# Tuning a minibinder against a staphylococcal bacteriocin

The target is a lactococcin 972 family bacteriocin from Staphylococcus: MQKGRKSGGYWIRGTTNKSVISKYKHYTHQGHASVINGNGTHKSGGWKAKGHWSDAVLKRTKHGNEAFYDHT

The starting design is an 87-residue minibinder: MTPEEALAKLRAAIEELGPAYVALMGEHIAEILSGPAARPSIVEVMDPEGMTEEDRERRRKVLEAIEDMRQYREAVVAERAAKKKNQ

The site is mostly β-strand. The binder's second helix lies across target Ile36, Phe68, His32 and Trp47, with hydrogen bonds that include binder Tyr21 to target Glu66 and binder His28 to target Asp70. A short binder strand pairs with the target backbone at Ala67 and Tyr69, and the third helix sits near the target loop containing His63 and Gly64.

All structures and binding changes here are computed, and none has been checked by measurement. Each mutant is built from the baseline, meaning the best binder so far, and compared with it.

## 1. Binder position 59

Put simply, histidine in place of Arg59 is predicted to make this binder stick more tightly. The arginine, in the third helix, only grazes target Glu66, whereas histidine hydrogen-bonds to it. Arginine looks like the natural partner for a carboxylate, but the shorter, less flexible histidine may position its donor better. Binder Met46 and Thr52 also gain contact with target Glu66 and His63, respectively. His59 joins the baseline.

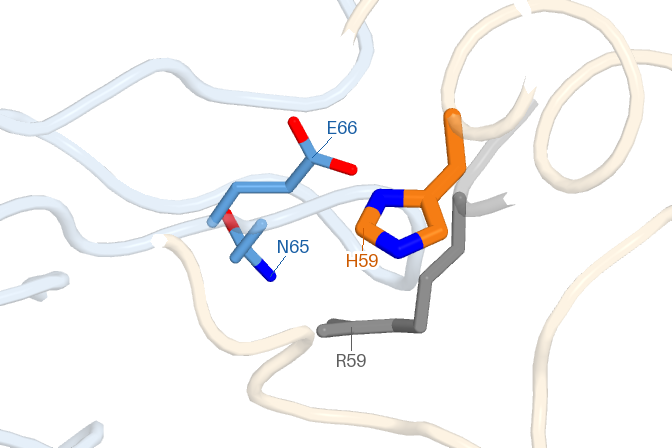
Histidine (orange) in place of Arg59 (gray), with target Asn65 and Glu66 in blue. Throughout, dashed lines are the polar contacts of just the one model drawn; only those that persist from model to model count as bonds in the text.

## 2. Binder positions 42 and 58

With glutamine in place of Ile42 and phenylalanine in place of Arg58, predicted binding falls. On the binder strand, glutamine keeps isoleucine's backbone hydrogen bond and packing with target Tyr69. In the third helix, phenylalanine loses arginine's faint contact with target Gly38 and Gly64 and finds no steady partner. Losing a strand-favoring branched residue could hurt, as could an unpartnered aromatic ring, but the effects cannot be separated. Neither mutation is kept.

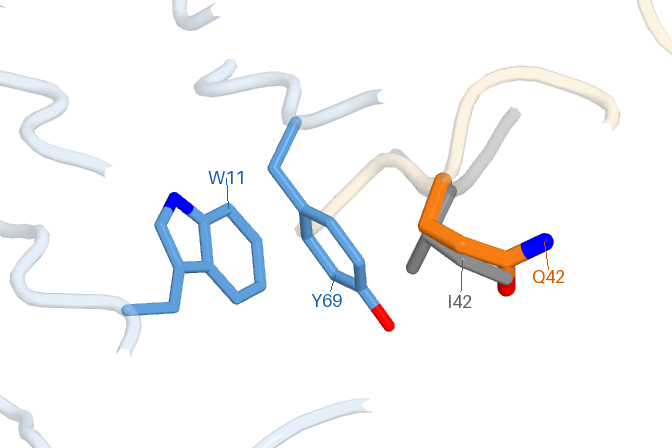
Glutamine in place of Ile42, with target Trp11 and Tyr69.

## 3. Binder positions 31 and 42

The modelled grip of the mutant with lysine in place of Glu31 and threonine in place of Ile42 tightens. Lysine, in the second helix, still lies against target Trp47 and adds a hydrogen bond to target Gln30. Threonine, β-branched like isoleucine, preserves the pairing with target Tyr69 and also touches target Trp11. Either could be responsible, and both enter the baseline.

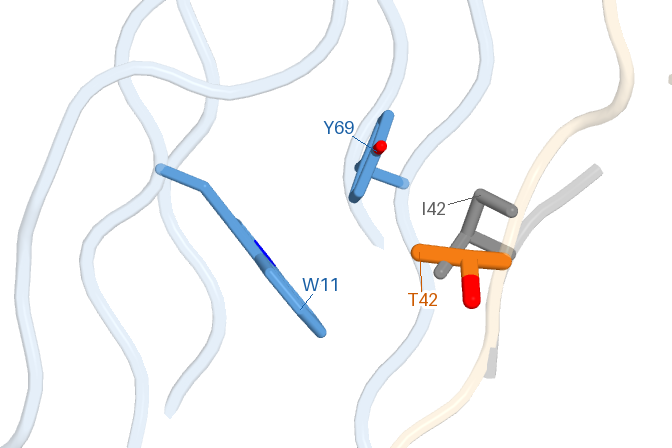
Threonine in place of Ile42, with target Trp11 and Tyr69.

## 4. Binder position 41

Following the introduction of proline in place of Ser41, predicted binding is greatly enhanced. Both residues rest against target Asp70 from the loop just before the binder strand, so the local contact explains little. Proline restricts the backbone and plausibly holds the strand ready to pair. The second helix also adjusts: binder Ala20 takes over from Leu24 against target Ile36, and binder Glu27 settles against target His32 and Ser44 while losing its hydrogen bond to the latter. Pro41 is carried forward.

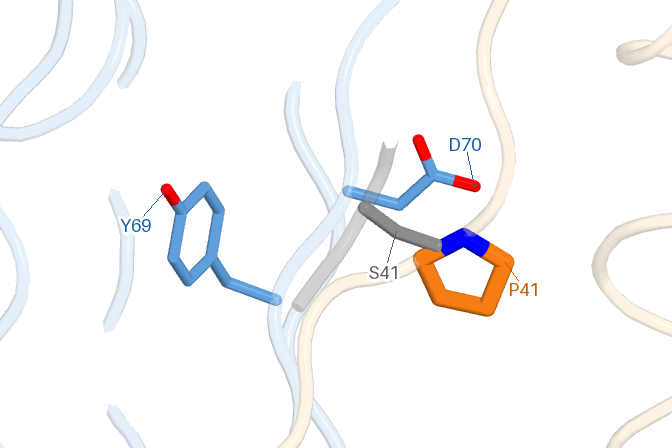
Proline in place of Ser41, with target Tyr69 and Asp70.

## 5. Binder position 46

Put simply, leucine in place of Met46 is expected to leave the binder sticking about as before. This loop residue nestles between target Arg13 to Thr15 on one side and Asn65 to Ala67 on the other, with a backbone hydrogen bond to Asn65. Leucine reproduces all of that, suggesting that hydrophobic bulk matters more than the sulfur. The baseline keeps methionine.

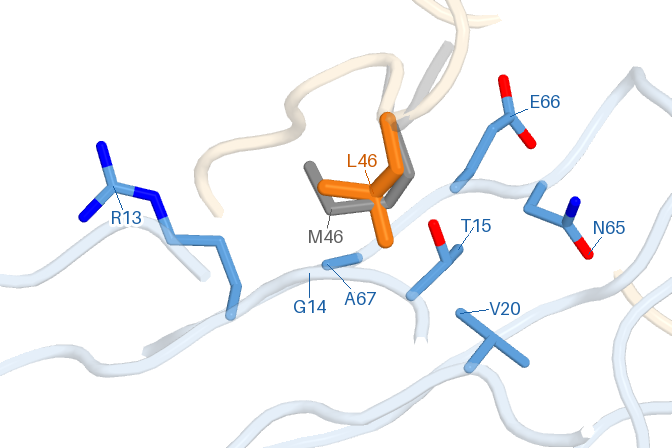
Leucine in place of Met46, with target Arg13 to Thr15, Val20 and Asn65 to Ala67.

## 6. Binder position 40

With tyrosine in place of Pro40, computed binding falls. Both loop residues merely brush target Asp70, so the ring buys no new contact and probably costs some loop rigidity. Binder Leu24 also displaces Ala20 at target Ile36. Pro40 stays.

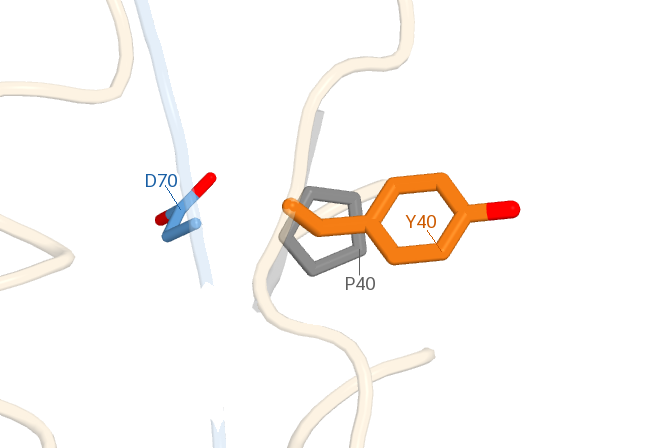
Tyrosine in place of Pro40, with target Asp70.

## 7. Binder position 39

The predicted grip of the mutant with glycine in place of Arg39 neither tightens nor loosens appreciably. Arginine's hydrogen bond to target His71 gives way to bonds from the loop's backbone to target Asp70 and His71, which may compensate. Binder Leu24 returns to target Ile36 here too, so that shift alone is unlikely to explain mutant 6. The baseline is unchanged.

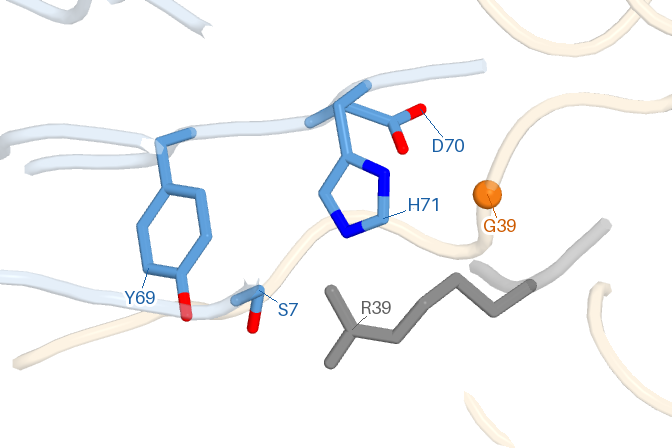
Glycine in place of Arg39, with target Ser7, Tyr69, Asp70 and His71.

## 8. Binder positions 45 and 50

Following a change to proline in place of Val45 and glutamate in place of Gly50, modelled binding is essentially unaltered. Position 45, on the strand, skims target Asn65 before and also Glu66 afterwards. Position 50, in the following loop, skims target His63 and now Lys62. Glutamate forms no salt bridge with that lysine, a reminder that nearby opposite charges need not pair. Neither mutation is adopted.

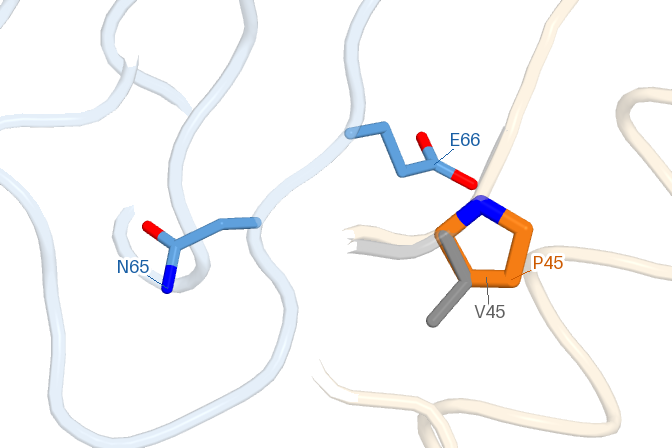
Proline in place of Val45, with target Asn65 and Glu66.

## 9. Binder position 31

Put simply, phenylalanine in place of Lys31 leaves the binder sticking much as before in the prediction. In the current baseline, lysine lies against target Trp47 and Thr72 and forms a salt bridge with target Asp70. Phenylalanine retains the packing without the bridge, so either the bridge contributes little or the ring makes up for it. Lys31 remains.

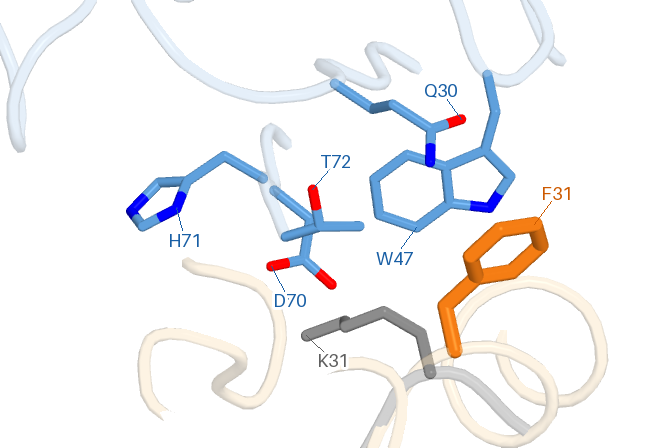
Phenylalanine in place of Lys31, with target Gln30, Trp47 and Asp70 to Thr72.

## 10. Binder position 42

With valine in place of Thr42, predicted binding stays level. The two have nearly the same shape, and both lean on target Tyr69 while pairing with its backbone. Threonine's hydroxyl therefore seems dispensable, though the baseline retains it.

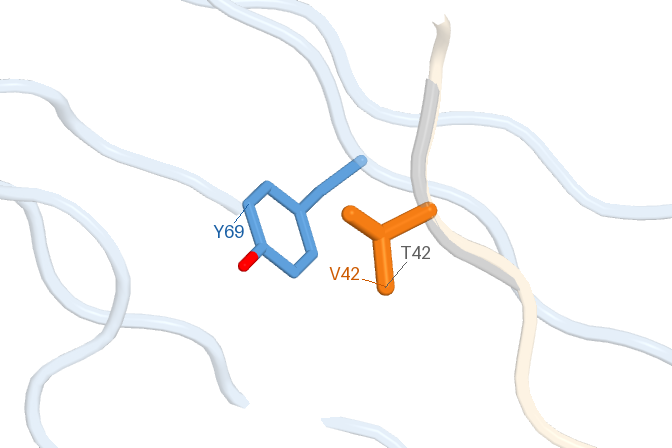
Valine in place of Thr42, with target Tyr69.

## 11. Binder positions 31 and 46

The computed grip of the mutant with methionine in place of Lys31 and leucine in place of Met46 is about the same. Met31 covers target Trp47 and Thr72 without the salt bridge to Asp70. Leu46 keeps most of its surroundings, dropping only target Glu66. As in mutants 5 and 9, both positions appear to accept another side chain that covers similar surface. Neither mutation is carried forward.

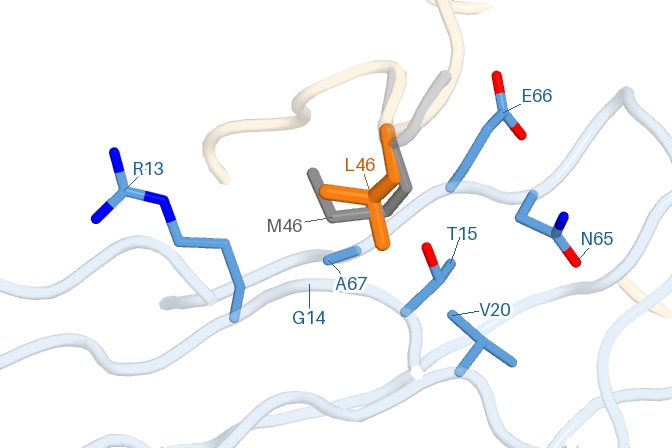
Leucine in place of Met46, with target Arg13 to Thr15, Val20 and Asn65 to Ala67.

## 12. Binder position 58

Following a switch to serine in place of Arg58, predicted binding is effectively unaltered. Arginine makes only glancing contact with target Gly64, and serine has no lasting contact at all. This suggests that simply losing the arginine is not the problem in mutant 2, although it cannot distinguish Phe58 from Gln42 as the cause. The baseline stands.

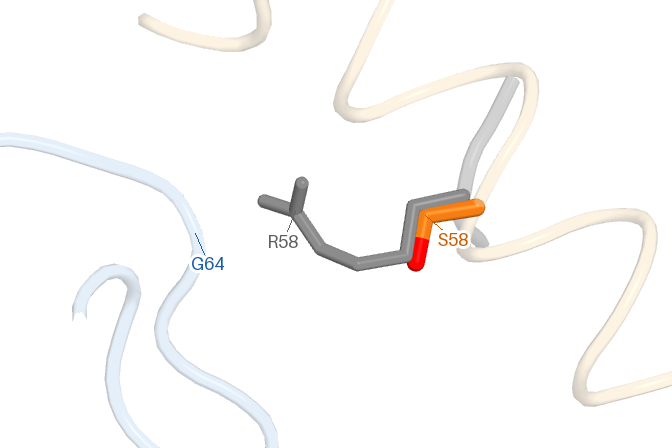
Serine in place of Arg58, with target Gly64.

## 13. Binder positions 41 and 62

Put simply, lysine in place of Pro41 together with isoleucine in place of Val62 is predicted to make the binder stick far less tightly. Lysine gives up proline's seat on target Asp70 and hardly reaches target Tyr69. Isoleucine, in the third helix, presses against target Phe68, which valine only grazes. Elsewhere, binder Tyr21 loses its hydrogen bond to target Glu66, and binder His28 comes off target His32.

Given mutant 4, losing the proline is the leading suspect, but the larger Ile62 could also disturb nearby packing. Both are discarded.

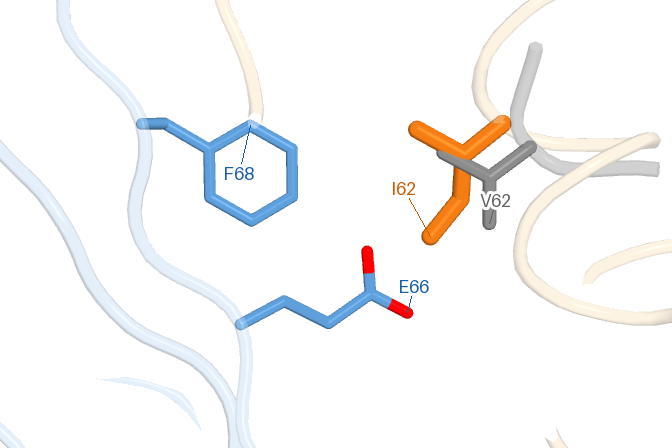
Isoleucine in place of Val62, with target Glu66 and Phe68.

## 14. Binder position 52

With serine in place of Thr52, modelled binding stays level. Removing the methyl group from this loop residue ends its steady contact with target His63, which is apparently worth little. Threonine stays in the baseline.

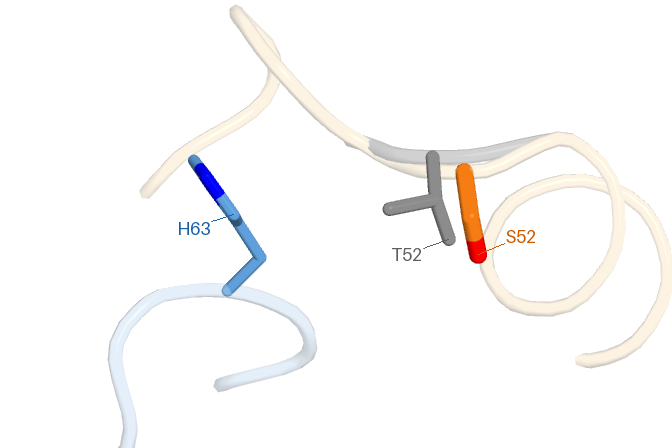
Serine in place of Thr52, with target His63.

## 15. Binder position 44

The predicted grip of the mutant with histidine in place of Glu44 loosens. From the binder strand, glutamate lies against target Trp11, forms a salt bridge with target Arg13 and pairs with the backbone of target Ala67. Histidine loses these and pairs with target Tyr69 instead, implying that the strand sits in a different register. The charge pair may help set that alignment, and Glu44 is retained.

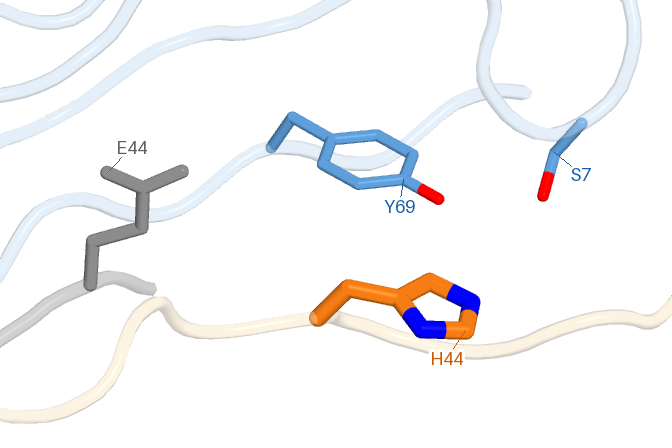
Histidine in place of Glu44, with the old binder laid onto the new pose and target Ser7 and Tyr69 drawn.

## 16. Binder positions 27 and 42

Following a change to asparagine in place of Glu27 and tyrosine in place of Thr42, computed binding is about unaltered. In the second helix, asparagine still touches target His32 and keeps the backbone bond to target Trp47, but loses the hydrogen bond to His32 and the contact with target Ser44. Tyrosine maintains the pairing with target Tyr69 and reaches target Trp11. Both may be neutral, or a gain may offset a loss. Neither is kept.

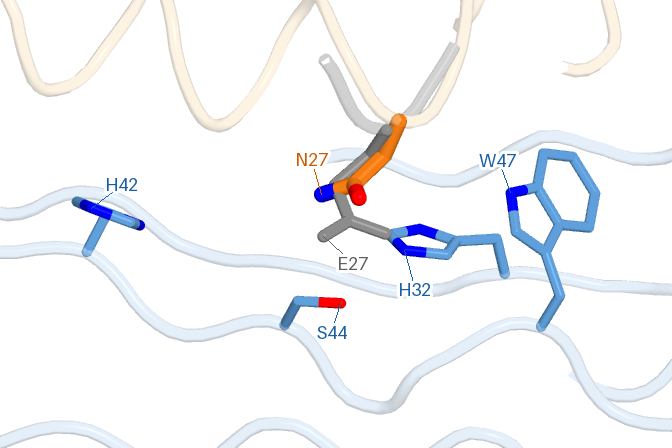
Asparagine in place of Glu27, with target His32, His42, Ser44 and Trp47.

## 17. Binder position 54

Put simply, alanine in place of Glu54 is expected to leave the binder sticking as before. Neither side chain engages the target from this spot in the third helix. Binder Arg58 gains a hydrogen bond to the backbone of target Gly64 without evident benefit, and the baseline keeps Glu54.

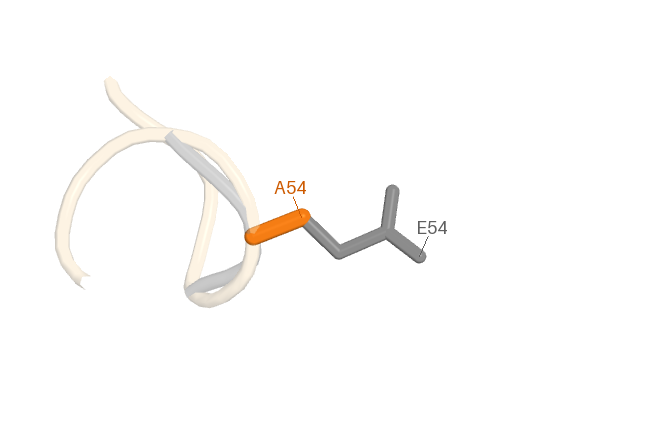
Alanine in place of Glu54, with no target residue close enough to draw.

## What the predictions favor

The best design is mutant 4, which carries Lys31, Pro41, Thr42 and His59 and is predicted to bind far better than the start, with a confidently modelled interface: MTPEEALAKLRAAIEELGPAYVALMGEHIAKILSGPAARPPTVEVMDPEGMTEEDRERHRKVLEAIEDMRQYREAVVAERAAKKKNQ

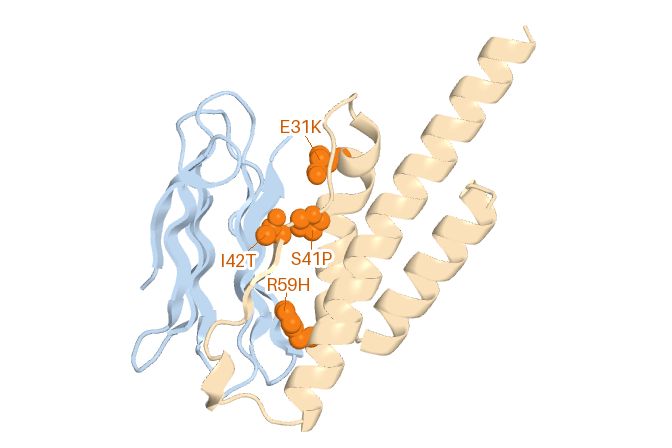
The final complex, with the target in pale blue, the binder in pale orange and side chains that differ from the start as orange spheres.

The predictions favor a binder that pairs a strand with target Ala67 and Tyr69 and enters that strand through prolines at positions 40 and 41, probably for their stiffness. Binder position 44 favors glutamate opposite target Arg13. Position 42 pairs through its backbone and accepts threonine or valine, as well as tyrosine in the one combination tried. Position 46 suits a sizeable hydrophobic residue, either methionine or leucine.

On the binder's helices, histidine at 59 is preferred to arginine for bonding to target Glu66. Position 31 can cover target Trp47 with lysine, methionine or phenylalanine. Binder Tyr21, Leu24 and His28 engage target Glu66, Phe68 and Asp70, respectively, though no mutant tests them.

Trimming peripheral binder positions 52, 54 and 58 makes little predicted difference. The changes to avoid are tyrosine at 40, histidine at 44, glutamine at 42 combined with phenylalanine at 58, and above all giving up the proline at 41.